# Tuning an antibody against a MoaD/ThiS family protein

The surface this antibody covered had a hydrophobic patch on the target's strands, charged residues around its rim, and a short helix with neighbouring loops to one side. The target was a MoaD/ThiS family protein from a Candidatus Bathyarchaeota archaeon. All structures and binding effects described here were computed, not measured in a laboratory.

Target sequence: MKVKVKYFAIFREITNKRDEELELQEGATVKDLLKILSDKYGKKFKDLVFNGEIVSDRVLMLVDGVNIYSLNNLETKLNENSTFVILPPVGGGG

Starting antibody Fv: VH: EVKLVESGGGLVKPGGSLKLSCAASGFNIDDFLMSWVRQTPEKRLEWVATILVEYGEAYSLDSVKGRFTFFRDNARNTLYLQMSSLRSEDTAMYFCSRLAFMGPEAYWGQGTLVTVSS VL: DVLMTQTPLSLPVGLGDQASISCRSSQSLLGSNGYSFLEWYLQKPGQSPKLLIYKGSSRASGVPDRFSGSGSGTDFTLKISRVEAEDLGVYYCFQIFQNPYTFGGGTKLEIK

Numbering runs sequentially along each chain. Antibody residues are labelled heavy or light; all others belong to the target. Each round was built on, and compared with, the best design so far.

## 1. Heavy L33R

Heavy L33, in CDR-H1, rested against F8 and L87. With L33R, the antibody was expected to bind less tightly. No reliable bound structure emerged, plausibly because a charge is costly to bury against hydrophobic side chains.

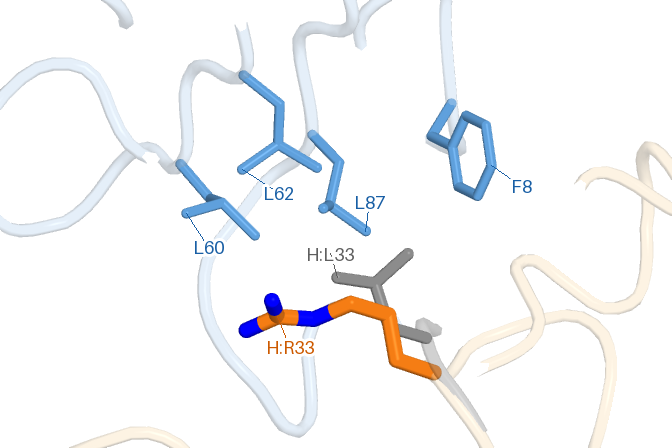
Heavy L33R near target F8, L60, L62 and L87, with the old side chain gray, the new one orange and target residues blue. Each close-up shows one of several predicted models, with close polar atoms joined by dashes; the text follows the consensus of the predictions, so the two can differ.

## 2. Heavy L52I and light F97Y

Heavy L52, in CDR-H2, touched F8 and V85, while light F97, in CDR-L3, lay against S70 and hydrogen-bonded to it through its own backbone. Together, L52I and F97Y were predicted to make recognition deteriorate sharply. The complex could not be modelled dependably. Earlier branching or an added hydroxyl may have spoiled a close fit, but neither was tested alone.

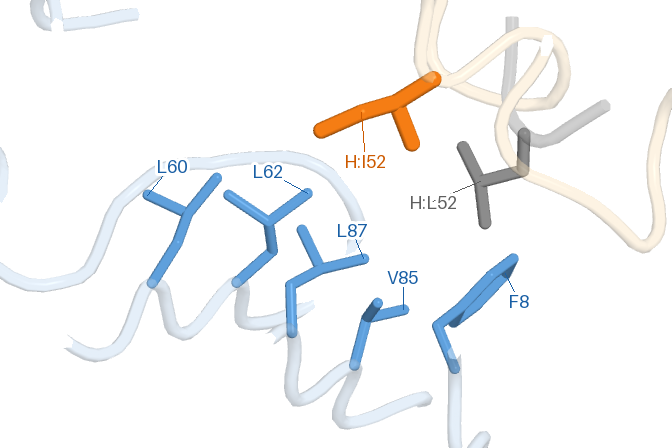
Heavy L52I near target F8, V85 and L87.

## 3. Heavy F32L and E105Q

Heavy F32, in CDR-H1, grazed F8 and L87, and heavy E105, in CDR-H3, grazed G94. What F32L with E105Q did to predicted binding was weaken it. The leucine reached V90, while the glutamine found no lasting partner. Heavy D31 lost touch with A9 and heavy L33 with F8, suggesting that CDR-H1 sat less well.

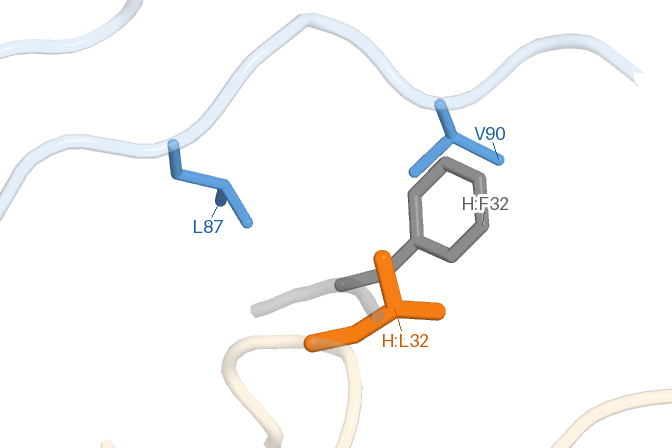
Heavy F32L near target L87 and V90.

## 4. Light F37L

Light F37, in CDR-L1, leaned on N67 and Y69. Benchmarked against the starting design, F37L ranked higher for predicted binding and was carried forward.

The leucine kept only the Y69 contact, and light N99 lost its hydrogen bond to G65. However, light S32 gained hydrogen bonds to the backbones of I68 and L71, and one to N73. The smaller side chain probably let CDR-L1 settle closer around the end of the helix.

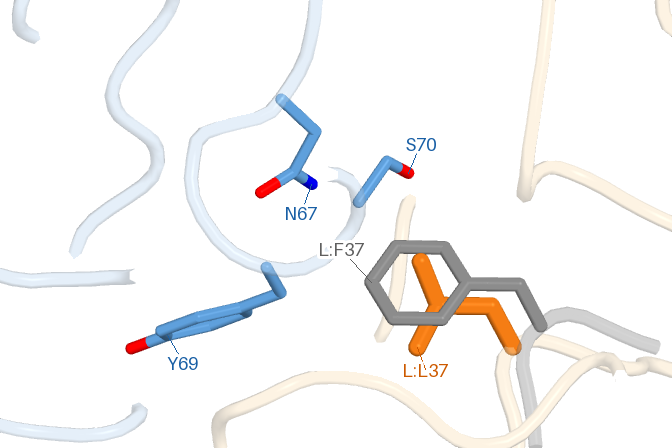
Light F37L near target N67, Y69 and S70.

## 5. Heavy D31R

Heavy D31, in CDR-H1, touched A9 and formed a salt bridge with R12. Predicted binding fell steeply with D31R. The new arginine lay against R12, so attraction had probably turned into repulsion.

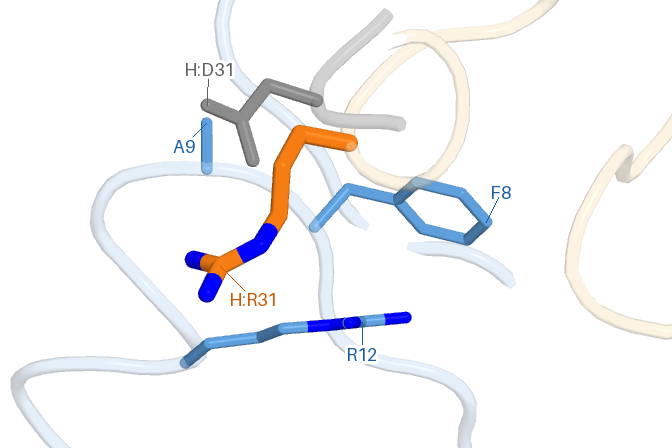
Heavy D31R near target F8, A9 and R12.

## 6. Heavy E105K

Heavy E105 now brushed V90. With E105K, the antibody was expected to bind less tightly. The lysine reached G91, but contacts between heavy F32 and V90 and between heavy Y55 and R18 lapsed. No direct interaction explained the preference for glutamate.

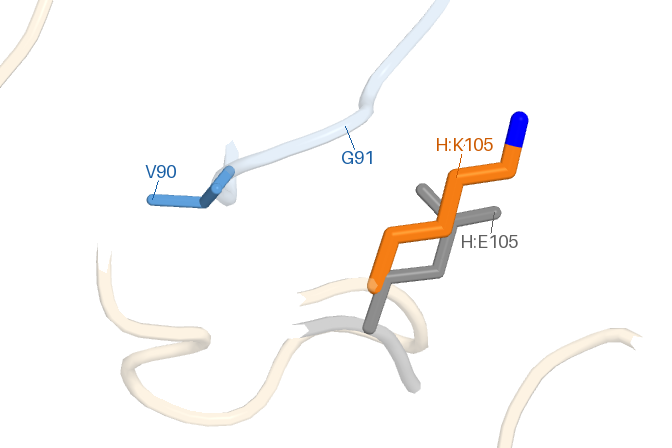
Heavy E105K near target V90 and G91.

## 7. Heavy D31I

D31I placed a branched hydrocarbon where aspartate had met A9 and R12. Recognition was predicted to deteriorate greatly. Isoleucine still touched A9, but the salt bridge disappeared, as did the hydrogen bond from the heavy D30 backbone to R12. Removing the acid thus seemed costly even without adding repulsion.

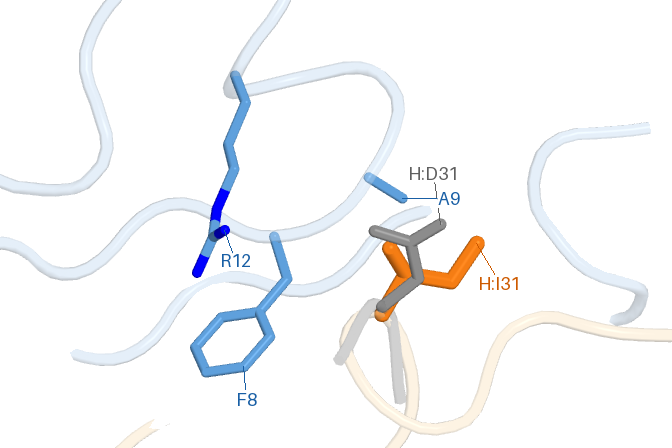
Heavy D31I near target F8, A9 and R12.

## 8. Heavy L52Q and Y59L

In CDR-H2, heavy L52 contacted F8, while heavy Y59 covered G65 and hydrogen-bonded to its backbone. L52Q with Y59L weakened predicted binding severely, and the antibody's placement became uncertain. Glutamine brought polarity to a hydrophobic patch and leucine lacked the tyrosine hydroxyl; either could have been responsible.

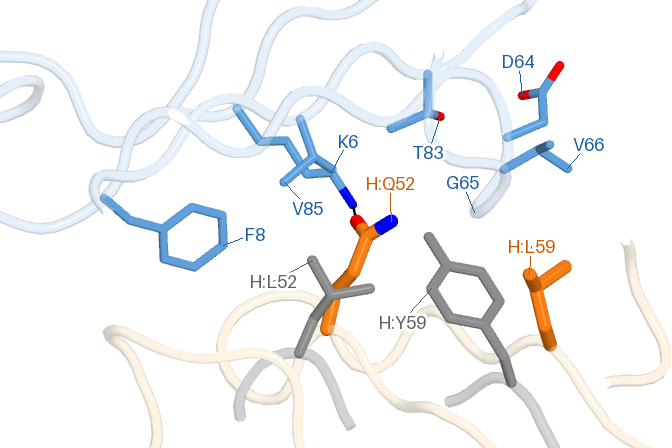
Heavy Y59L and L52Q near target F8, D64, G65 and V85.

## 9. Heavy L33M and light G31F

Heavy L33 rested on L87, and light G31, in CDR-L1, skimmed Y69. The variant carrying L33M and G31F ranked far lower for predicted binding. With no trustworthy complex, the cause stayed open: methionine may have fitted poorly, or phenylalanine may have crowded a loop that needed glycine.

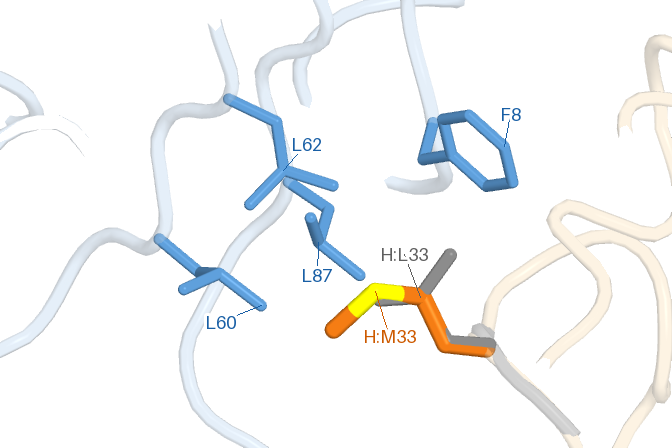
Heavy L33M, laid onto the earlier design's pose, near target F8, L60, L62 and L87.

## 10. Heavy E105D and light S32R

Heavy E105 brushed V90. Light S32, in CDR-L1, nestled against Y69, N72 and N73, hydrogen-bonding to the backbones of I68, Y69, L71 and N73. Predicted binding declined with E105D and S32R.

The aspartate only grazed G91. The arginine kept bonds to Y69 and L71 and added one to N72, but lost those to I68 and N73. Serine probably suited this niche better, although the heavy mutation may also have contributed.

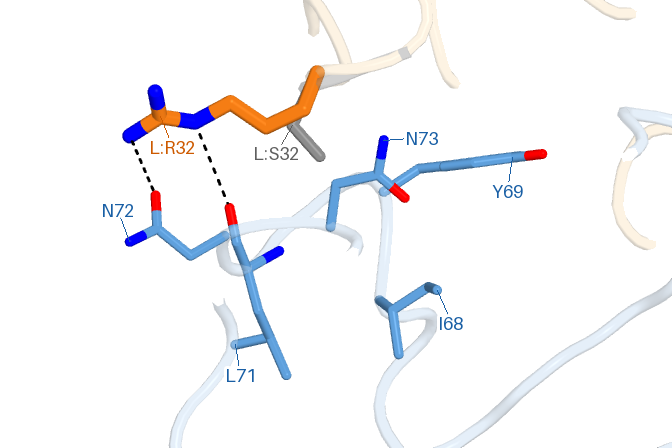
Light S32R near target I68, Y69, L71, N72 and N73.

## 11. Heavy D31W

D31W put a large aromatic ring in place of the aspartate paired with R12. The antibody was expected to bind less tightly. Tryptophan touched A9 and E13 and made a backbone hydrogen bond with A9, apparently too little to repay the lost salt bridge.

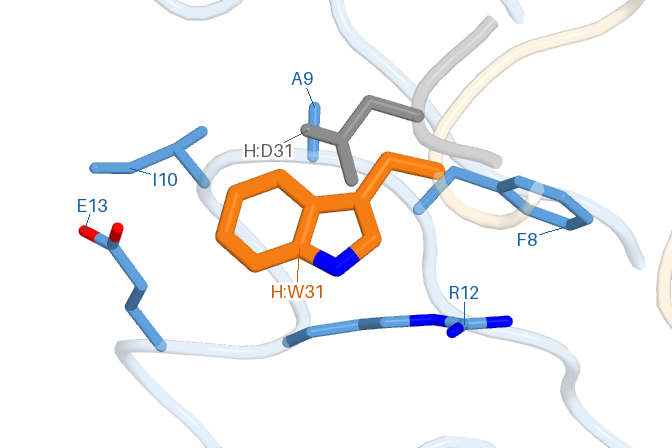
Heavy D31W near target A9, R12 and E13.

## 12. Heavy Y55N and light S32G

Heavy Y55, in CDR-H2, lay among K6, F8, R18 and D19 and hydrogen-bonded to the backbones of Y7 and R18. Light S32 held its network around Y69. With Y55N and S32G, recognition was predicted to deteriorate drastically.

Asparagine made no persistent contact, and glycine kept only the backbone bond with Y69. Heavy D30 took over the R12 salt bridge from heavy D31. Both chains seemed to have lost an anchor, so the blame could not be divided.

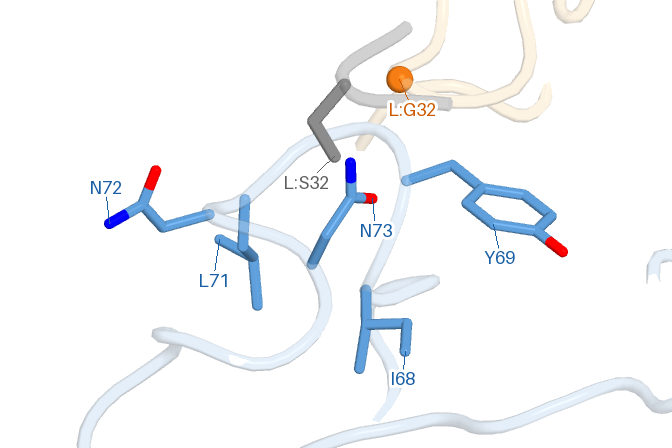
Light S32G near target I68, Y69, L71, N72 and N73.

## 13. Heavy D31T

D31T exchanged the aspartate facing A9 and R12 for a small, neutral, polar residue. Its predicted effect was to weaken binding. Threonine made a backbone hydrogen bond with A9 but no salt bridge. Every replacement tried here lost that bridge and fared worse, pointing to a need for negative charge.

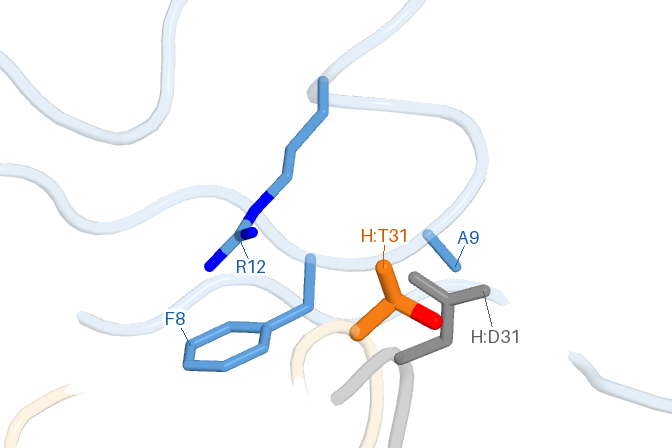
Heavy D31T near target F8, A9 and R12.

## 14. Heavy Y59W and light S32G

Heavy Y59 bonded to the G65 backbone, and light S32 gripped the end of the helix. Y59W with S32G ranked far lower for predicted binding and yielded no credible bound arrangement. Losing the serine hydroxyl was a suspect, as in round 12, but so was the bulkier tryptophan.

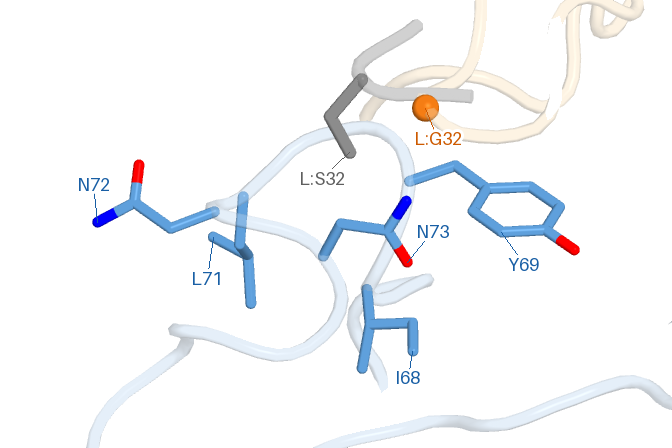
Light S32G near target I68, Y69, L71, N72 and N73.

## 15. Light N33F

Light N33, in CDR-L1, lay against Y69. Predicted binding dropped sharply with N33F. The ring kept that contact and reached V55, S56 and D57, yet light S32 lost its bond to I68 and heavy D31 left A9. The added bulk may have nudged the antibody out of position.

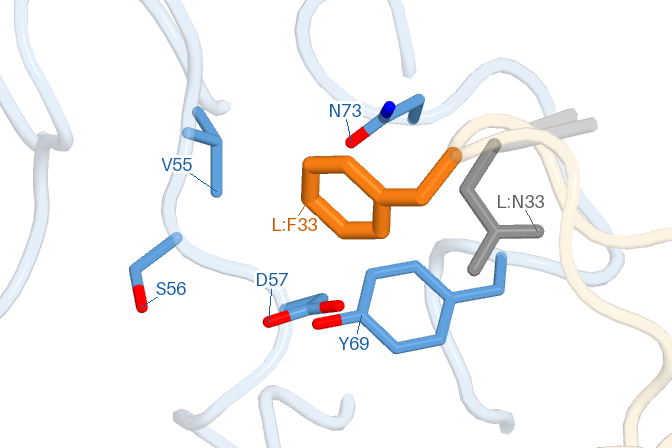
Light N33F near target V55, S56, D57 and Y69.

## 16. Light Y35H and N99R

Light Y35, in CDR-L1, grazed D57, and light N99, in CDR-L3, no longer had a regular partner. With Y35H and N99R, the antibody was expected to bind more tightly, and both were carried forward.

Histidine still only grazed D57, whereas arginine hydrogen-bonded to the G65 backbone. Its longer reach may have restored the link lost in round 4, though neither mutation was tested alone.

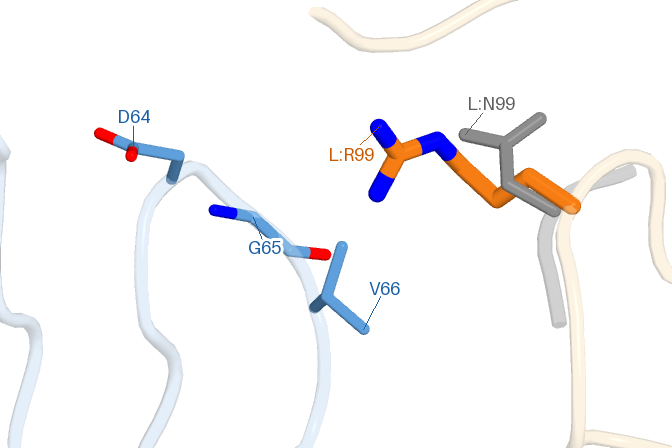
Light N99R near target D64, G65 and V66.

## 17. Heavy D30Q and Y55F

Heavy D30, in CDR-H1, bonded to R12 through its own backbone. Heavy Y55 touched K6, F8 and R18 and bonded to the backbones of Y7 and R18. With D30Q and Y55F, recognition was predicted to improve, and both were kept.

Glutamine merely brushed F8 and R12. Phenylalanine gave up the hydrogen bonds but lay among K6, F8, R18 and D19. The ring therefore seemed to matter more than the hydroxyl, although the contacts did not show which mutation brought the gain.

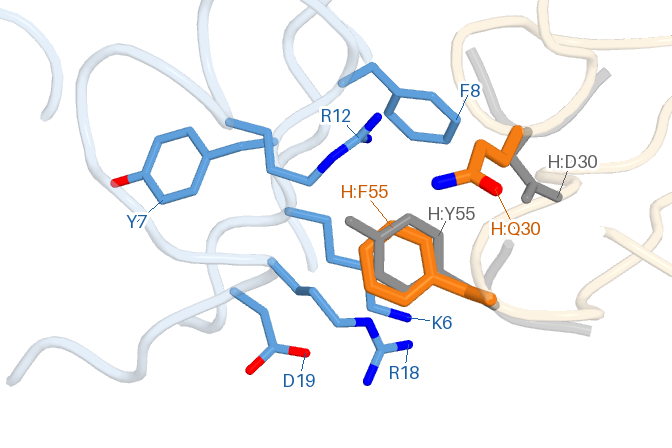
Heavy Y55F and D30Q near target K6, Y7, F8, R12, R18 and D19.

## What this target wants from a binder

The best design overall combined heavy D30Q and Y55F with light Y35H, F37L and N99R. It was predicted to bind far better than the starting antibody, with a confidently modelled interface.

Final sequence: VH: EVKLVESGGGLVKPGGSLKLSCAASGFNIQDFLMSWVRQTPEKRLEWVATILVEFGEAYSLDSVKGRFTFFRDNARNTLYLQMSSLRSEDTAMYFCSRLAFMGPEAYWGQGTLVTVSS VL: DVLMTQTPLSLPVGLGDQASISCRSSQSLLGSNGHSLLEWYLQKPGQSPKLLIYKGSSRASGVPDRFSGSGSGTDFTLKISRVEAEDLGVYYCFQIFQRPYTFGGGTKLEIK

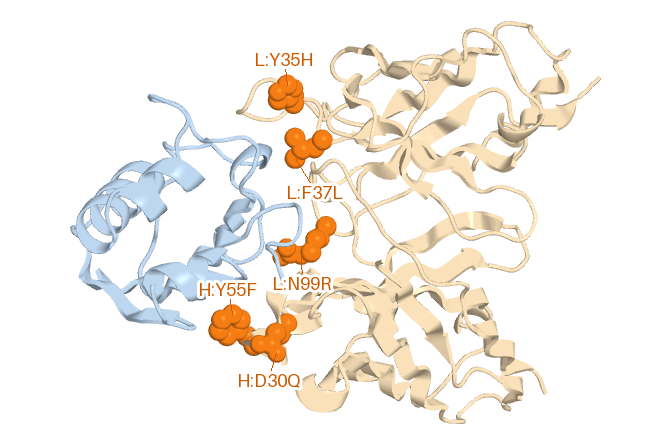
The final complex, with the target pale blue, the antibody pale orange and side chains that differ from the start as orange spheres.

On the heavy chain, the predictions favored leucines at heavy 33 and 52 over the F8 and L87 patch, an aromatic ring at heavy 55, and aspartate at heavy 31 facing R12. The best design also retained tyrosine at heavy 59 over G65, and salt bridges from heavy E54 to R18 and heavy E57 to K6.

On the light chain, they favored compact residues around Y69: serine at light 32 to bond with the target backbone, asparagine at light 33 and leucine at light 37. Arginine at light 99, reaching G65, was part of a favorable pair. Light F97 stayed against S70, and light K55 paired with D57.

The predictions argued against putting charge on the hydrophobic patch, removing the acid opposite R12, or adding bulk beside Y69. New contacts alone were a poor guide, since several mutations made them while disturbing existing anchors.